# Reading a nanobody's interface with a VOC domain-containing protein

The target is a VOC domain-containing protein, or possibly one domain of it. The site is a largely helical surface bordered by loops, and the binder is a nanobody.

Target sequence: MPVKVDALDHLVINVADVDRTVAWYQQVLGMKAQSFDPGPGKTRRTSLQFGNQKINVRPKDADKVDWFTADHVMAGSDDLCFLTTSTPDAVVTHLNALGIAIEEGPVAKQGARGTLRSVYCRDPDGSLIEISSYQD

Starting nanobody: EVQLVESGGGQVETGGSLRLSCQASGSTFSEYVMAWFRQRPGKEREFVATISTKENVATYGSSVKGRFTISRDNAKSTVYLQMNSLKPEDTAVYYCYAYRGRISSWGQGTQVTVSS

In silico complex, binder last:
């Protein structure tokens, strides 16, 4: 029987400053930071919880023996789309209130299940962040 | 770059209040996102609160929401943390943090001790 995956459970982002990333993602995307213990002899790690997923926030300079990751570690190299029930106009108002530049949008984009309405900005490392809702 | 100096820490009884201040110097304060973090004894540093550059939008950690209030005064280049209904688990070193894009800075920290 072929192996088949059902969902993305979590991802790891490599960042220049864990505390800055935590502050930004909680303020802008409404995520909740949690500290967790990866096991004996290892430094505690930070995750950002949202919906039924999480993002593990890895310092880009963390030792790859202790915390292996992608072959090519670069802060600001992510391109991520997050779903919200907020309208695109509410997202624009939210980003403006926070003083965050809107890179593009509201704009229609093709999502995994049909047309998205998307608003783009950059996280503190320059990763592209798309905040989107489905049209229907 | 910005330099940050915290003040206002001290000893207080459970249920009491303290107001922390963080004085910024050496840069344009209004362009920085300001935040507070704390480090409890034997624990990792954890997020407490952040306040935006525009419209003073505040976001709080779940353990302090409803009890702590972050505010800023751009004319005085100062961020504040009003801490009410203090509990022994709020005992920590509190750090002021600022960032603007890729530039960031930490204060030296101020001790808050909440006695039973």
């Amino acid at each position: 029987m072929p192996v088949k995956v059902d969902a993305l459970d979590h991802l790891v982002i490599n960042v220049a400053d864990v505390d800055r990333t935590v502050a930004w993602y909680q303020q802008v995307l409404g995520m909740k930071a949690q500290s967790f213990d990866p096991g004996p002899g290892k430094t505690r790690r930070t995750s950002l919880q949202f919906g039924n997923q999480k993002i593990n926030v890895r310092p880009k300079d963390a030792d790859k023996v202790d915390w292996f990751t992608a072959d090519h570690v670069m802060a600001g190299s992510d391109d991520l789309c997050f779903l919200t029930t907020s309208t695109p106009d509410a997202v624009v108002t939210h980003l403006n209130a926070l003083g965050i530049a809107i890179e593009e949008g509201p704009v229609a984009k093709q999502g995994a299940r049909g047309t998205l309405r998307s608003v783009y900005c950059r996280d503190p490392d320059g990763s592209l962040i798309e905040i989107s809702s489905y049209q229907d | 770059e910005v330099q940050l100096v915290e003040s206002g820490g001290g000893q207080v009884e459970t249920g009491g209040s303290l107001r922390l201040s963080c004085q910024a110097s050496g840069s344009t304060f209004s362009e920085y996102v300001m935040a507070w973090f704390r480090q409890r004894p034997g624990k990792e540093r954890e997020f407490v609160a952040t306040i935006s550059t525009k419209e003073n939008v505040a976001t709080y950690g779940s353990s302090v929401k409803g009890r702590f209030t972050i505010s800023r005064d751009n004319a005085k280049s100062t961020v504040y943390l009003q801490m009410n209904s203090l509990k022994p688990e709020d005992t920590a070193v509190y750090y002021c943090y600022a960032y603007r894009g890729r530039i960031s800075s930490w204060g030296q920290g101020t001790q808050v001790t909440v006695s039973s």

Numbering runs sequentially along each chain and follows no antibody scheme. The nanobody's CDR3 lies by target Asp17, Arg20 and Asp125, its CDR2 by target Gln27, Ala97, Leu98 and Gly99, and its framework by target Asp19, Ala23 and Gln26. Every structure here, and every gain, loss or lack of change, is computed rather than measured. Each round mutates the best nanobody so far, the incumbent.

## Round 1

Val57 in CDR2 rests against target Ala97 and Leu98, and its backbone hydrogen-bonds to target Gln27. What does p.Val57Met do?

Predicted affinity decreases sharply, and the starting design stays. No reliable pose emerges; methionine may be too long for the space that compact, branched valine fills.

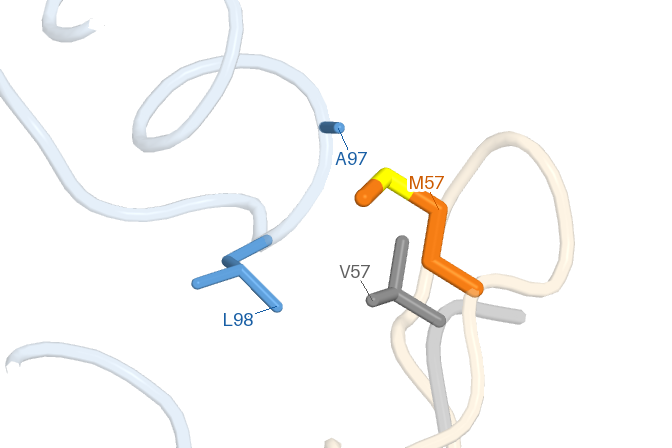
Mutation p.Val57Met, with the old side chain gray, the new one orange, and target Ala97 and Leu98 blue. Only one of the repeated predictions is pictured each time, with dashes for its possible hydrogen bonds; the text goes by what most predictions agree on, which may be fewer bonds.

## Round 2

Tyr97 in CDR3 hydrogen-bonds to target Asp17 and lies against target Arg20. How does p.Tyr97His fare?

It is predicted to bind far worse, and its contacts are uncertain. A smaller, more polar ring probably covers the arginine less well.

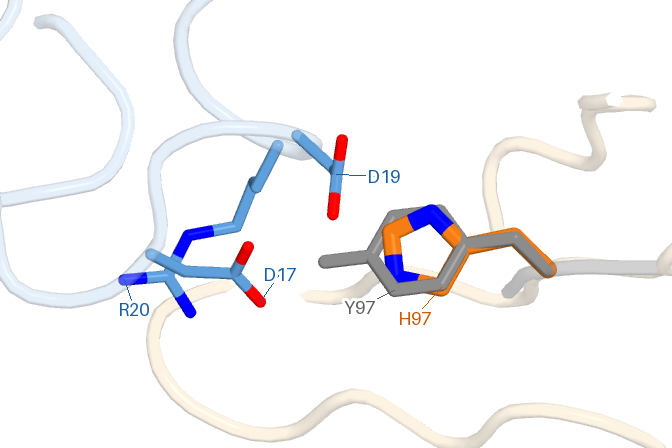
Mutation p.Tyr97His, overlaid on the earlier pose, with target Asp17, Asp19 and Arg20.

## Round 3

Glu55 in CDR2 touches target Ala97. What follows from p.Glu55Leu?

The mutation is predicted to weaken binding. The complex cannot be placed reliably, but this loop position may be exposed enough to prefer a charged side chain.

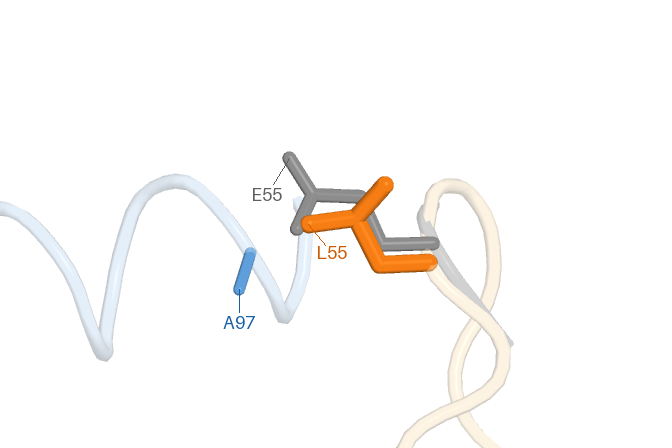
Mutation p.Glu55Leu beside target Ala97.

## Round 4

Tyr99 in CDR3 leans on target Arg20. What happens with p.Tyr99Ala?

The calculation strongly disfavors it and yields no dependable pose. A methyl group presumably cannot replace the broad face that a ring offers arginine.

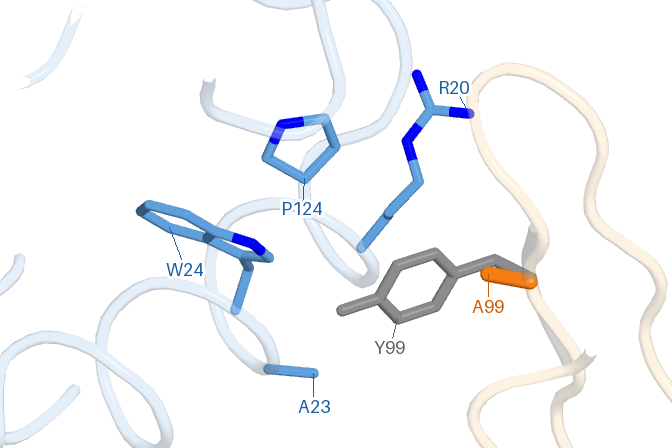
Mutation p.Tyr99Ala, overlaid on the earlier pose, with target Arg20, Ala23, Trp24 and Pro124.

## Round 5

Return to binder Val57, beside target Gln27, Ala97 and Leu98. How does p.Val57Asn compare?

It is predicted to be strongly deleterious, leaving the interface unresolved. Asparagine is near valine in size, but its amide likely suits the nonpolar alanine and leucine poorly.

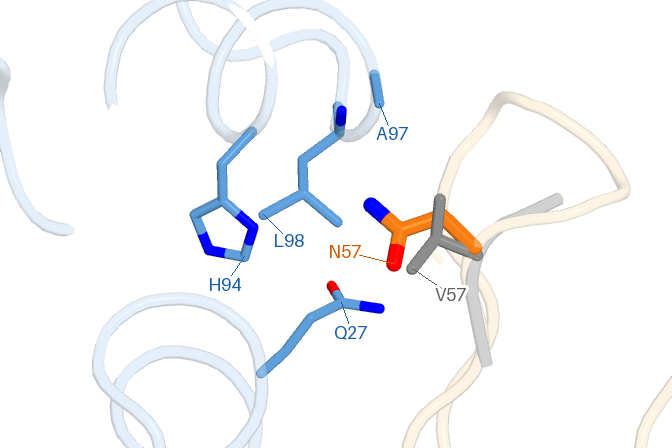
Mutation p.Val57Asn, overlaid on the earlier pose, with target Gln27, His94, Ala97 and Leu98.

## Round 6

Binder Tyr99 contacts the positively charged target Arg20. What does an acid do here, in p.Tyr99Glu?

Predicted affinity decreases steeply. No trustworthy pose shows a salt bridge, and opposite charge seems a poor substitute for the ring's packing.

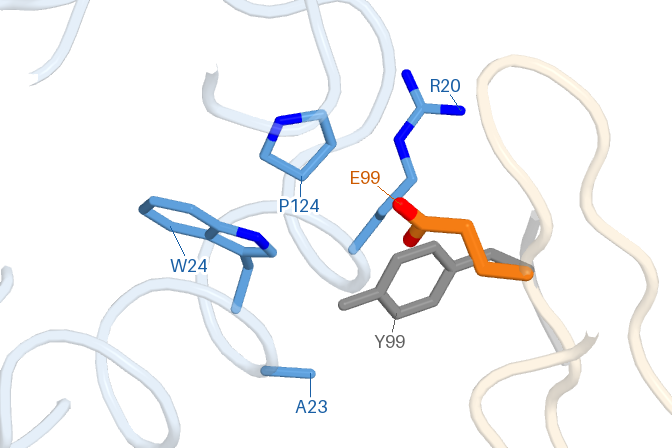
Mutation p.Tyr99Glu, overlaid on the earlier pose, with target Arg20, Ala23, Trp24 and Pro124.

## Round 7

Lys54 in CDR2 lies against target Gly99. What is the effect of p.Lys54Ala?

The variant is predicted to bind far worse and has no settled placement. Lysine's long chain may cover the backbone that glycine leaves exposed, though its charge could also matter.

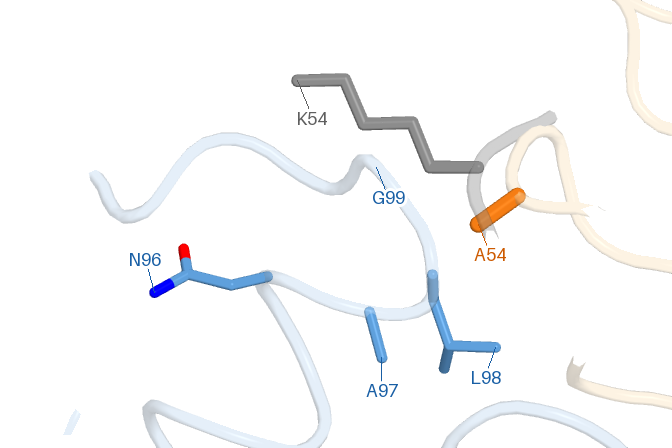
Mutation p.Lys54Ala near target Asn96, Ala97, Leu98 and Gly99.

## Round 8

Ser52 in CDR2 touches target Leu98, while Gly101 in CDR3 makes a backbone hydrogen bond to target Arg20. What comes of p.Ser52Arg with p.Gly101Glu?

The pair is strongly disfavored by the calculation, and its contacts are undetermined. Arginine may crowd the interface or glutamate may strain the loop, but their effects cannot be separated.

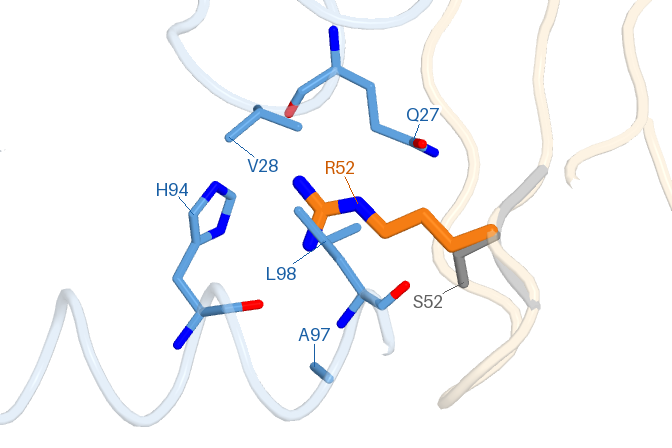
Mutation p.Ser52Arg, overlaid on the earlier pose, with target Gln27, Val28, His94, Ala97 and Leu98.

## Round 9

Val33 in CDR1 grazes target Gln27, and Ser104 in CDR3 hydrogen-bonds to target Asp17. How do p.Val33Met and p.Ser104Arg fare together?

They are predicted to weaken binding greatly, with no credible pose. Both add bulk, and either could disturb the fit.

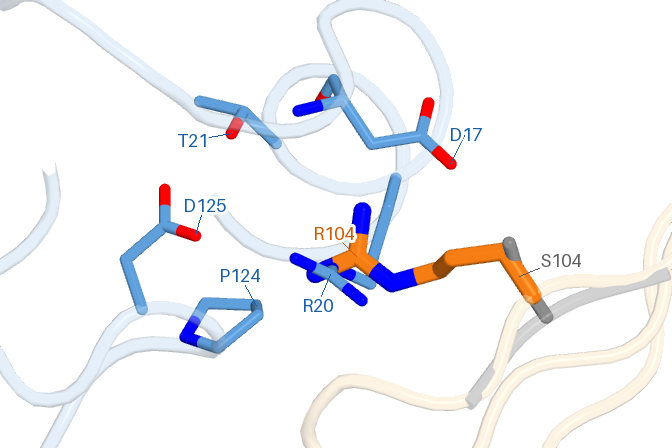
Mutation p.Ser104Arg, overlaid on the earlier pose, with target Asp17, Arg20, Thr21, Pro124 and Asp125.

## Round 10

What if binder Ser104, that partner of target Asp17, changes alone through p.Ser104Leu?

Predicted affinity decreases greatly, and the arrangement becomes uncertain. Leucine has no hydroxyl to offer, and its nonpolar bulk probably sits poorly beside a carboxylate.

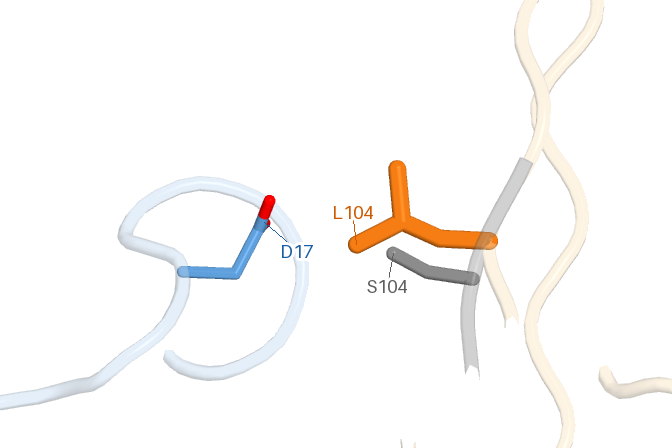
Mutation p.Ser104Leu beside target Asp17.

## Round 11

Asn56 in CDR2 has no lasting target contact, whereas binder Gly101 bonds through its backbone to target Arg20. What do p.Asn56Asp and p.Gly101Gln do?

Together they are predicted to be highly deleterious, and no clear interface results. Glycine may permit a backbone shape that other residues resist, although the added charge could also be responsible.

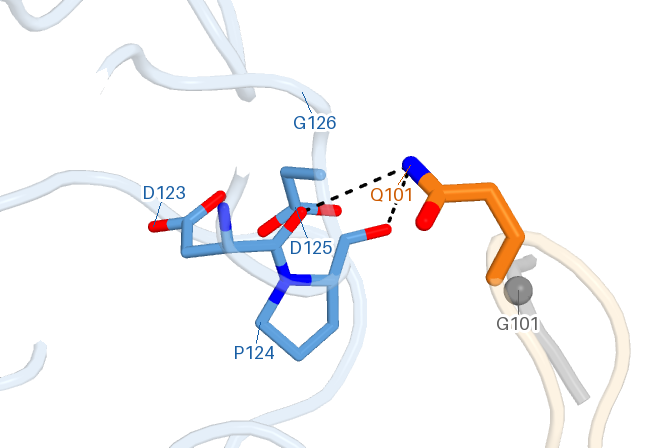
Mutation p.Gly101Gln near target Asp123, Pro124, Asp125 and Gly126.

## Round 12

In CDR2, Thr53 brushes target Leu98 and Gly99, and Glu55 meets target Ala97. What about p.Thr53Ser with p.Glu55Gly?

This variant is predicted to bind much worse, without a convincing pose. Trimming both side chains might loosen the loop, though neither mutation can be singled out.

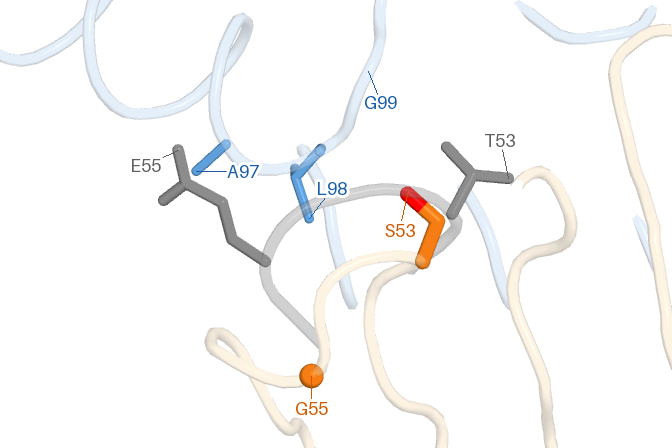
Mutations p.Thr53Ser and p.Glu55Gly near target Ala97, Leu98 and Gly99.

## Round 13

Binder Tyr97 and Tyr99 both contact target Arg20, and Tyr97 also hydrogen-bonds to target Asp17. What happens when p.Tyr97Phe and p.Tyr99Phe remove their hydroxyls?

Predicted affinity increases, and the double mutant becomes the incumbent. Both rings stay against Arg20, Phe97 lacks the bond to Asp17, and Phe99 also reaches target Trp24. Less polar rings may settle better on this patch, but neither mutation earns the credit alone.

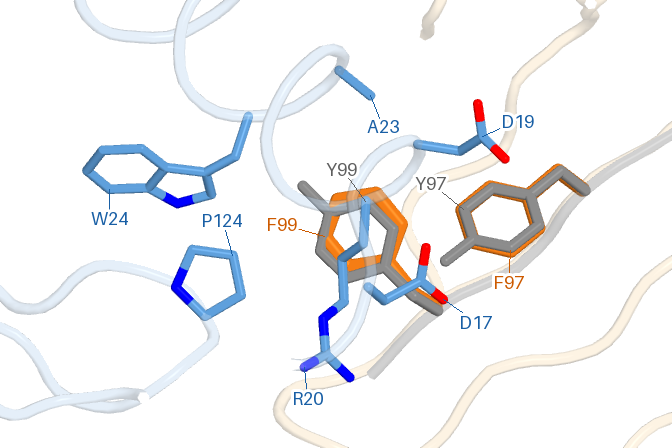
Mutations p.Tyr97Phe and p.Tyr99Phe with target Asp17, Asp19, Arg20, Ala23, Trp24 and Pro124.

## Round 14

In this incumbent, binder Val57 still rests on target Ala97 and Leu98. How does p.Val57Phe fare?

The calculation strongly disfavors it, so valine stays. Its contacts cannot be assigned, but the ring is plausibly too bulky despite being hydrophobic.

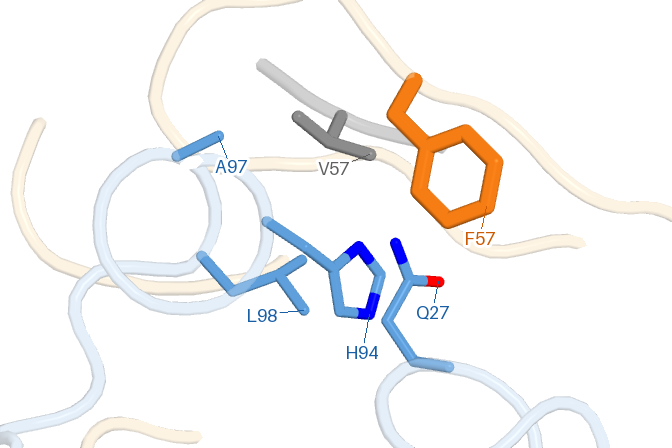
Mutation p.Val57Phe near target Gln27, His94, Ala97 and Leu98.

## Round 15

And what does p.Val57Ile do against the same target Ala97 and Leu98?

It is predicted to strengthen binding and is carried forward. Ile57 keeps both contacts; elsewhere, binder Phe99 gains target Ala23, while binder Arg102 stops packing against target Asp125. Isoleucine retains valine's branch near the backbone and adds one carbon, probably filling the space more snugly.

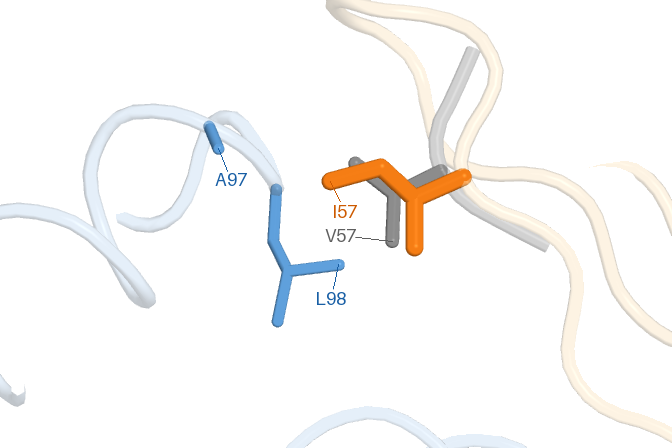
Mutation p.Val57Ile beside target Ala97 and Leu98.

## Round 16

Thr50 in CDR2 now touches target Ala23. What follows from p.Thr50Ile?

The mutation is predicted to be beneficial and joins the incumbent. Ile50 contacts target Ala23 and Gln27, binder Ile57 gains a backbone hydrogen bond to Gln27, and binder Phe99 trades Ala23 for target Pro124. Binder Phe47 and Thr59 lose target Val22 and Gln26, respectively. Replacing a hydroxyl with an ethyl group likely improves packing along the helix.

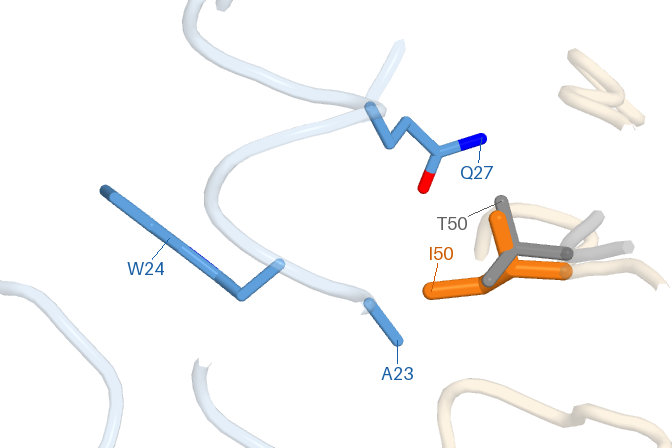
Mutation p.Thr50Ile with target Ala23, Trp24 and Gln27.

## Round 17

Binder Ser52 sits against the nonpolar target Leu98. What does p.Ser52Leu do?

It is predicted to weaken binding severely, so serine remains. No firm pose emerges; there may be room here only for a small residue.

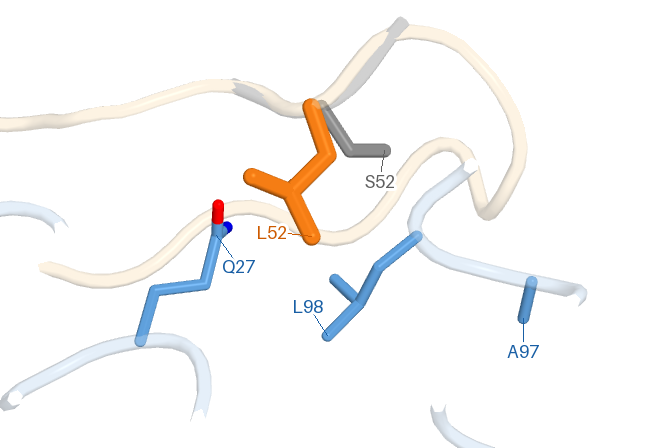
Mutation p.Ser52Leu, overlaid on the earlier pose, with target Gln27, Ala97 and Leu98.

## Round 18

Binder Phe99 contacts target Arg20, Trp24 and Pro124. How does p.Phe99Leu compare?

It is predicted to bind far worse, and the incumbent stands. The new contacts are uncertain, but alongside alanine and glutamate, leucine suggests that this position needs a flat aromatic face.

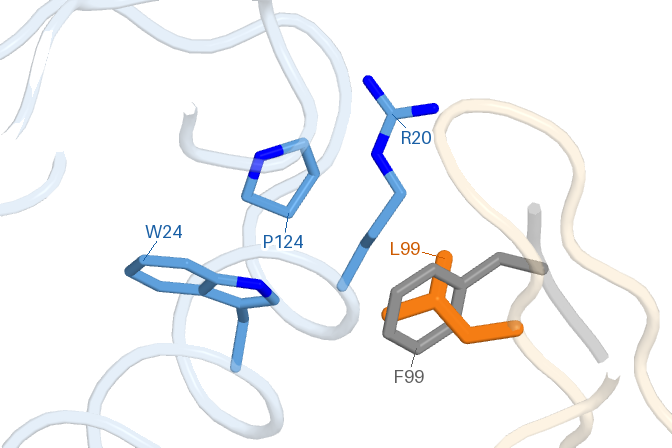
Mutation p.Phe99Leu with target Arg20, Trp24 and Pro124.

## What this target wants

The best design comes from round 16 and carries p.Thr50Ile, p.Val57Ile, p.Tyr97Phe and p.Tyr99Phe. It is predicted to bind far better than the start, with a confidently modelled interface.

Final nanobody: EVQLVESGGGQVETGGSLRLSCQASGSTFSEYVMAWFRQRPGKEREFVAIISTKENIATYGSSVKGRFTISRDNAKSTVYLQMNSLKPEDTAVYYCFAFRGRISSWGQGTQVTVSS

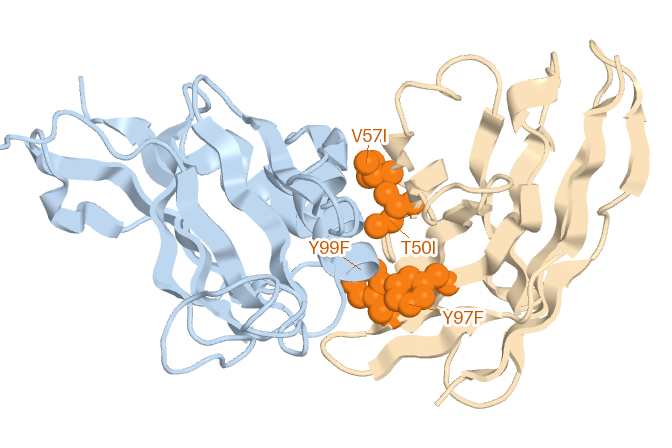
The final complex, with the target pale blue, the binder pale orange and the mutated side chains as orange spheres.

The predictions favor aromatic rings at binder positions 97 and 99 against target Arg20, with paired phenylalanines the best combination tried. They also favor isoleucine at binder position 50, against target Ala23 and Gln27, and at 57, against target Ala97 and Leu98.

Several untested contacts support the modelled interface. Binder Phe37, Arg45 and Trp106 meet target Asp19, the arginine through a salt bridge, and binder Arg102 hydrogen-bonds to target Arg20 and Asp125.

In the binder, the calculations favor keeping small Ser52 and Ser104, charged Lys54 and Glu55, and, on the evidence of paired mutations only, Gly101. They disfavor histidine at 97, nonaromatic residues at 99, and long, polar or aromatic side chains at 57. Added hydrophobicity appears to help only where its shape fits.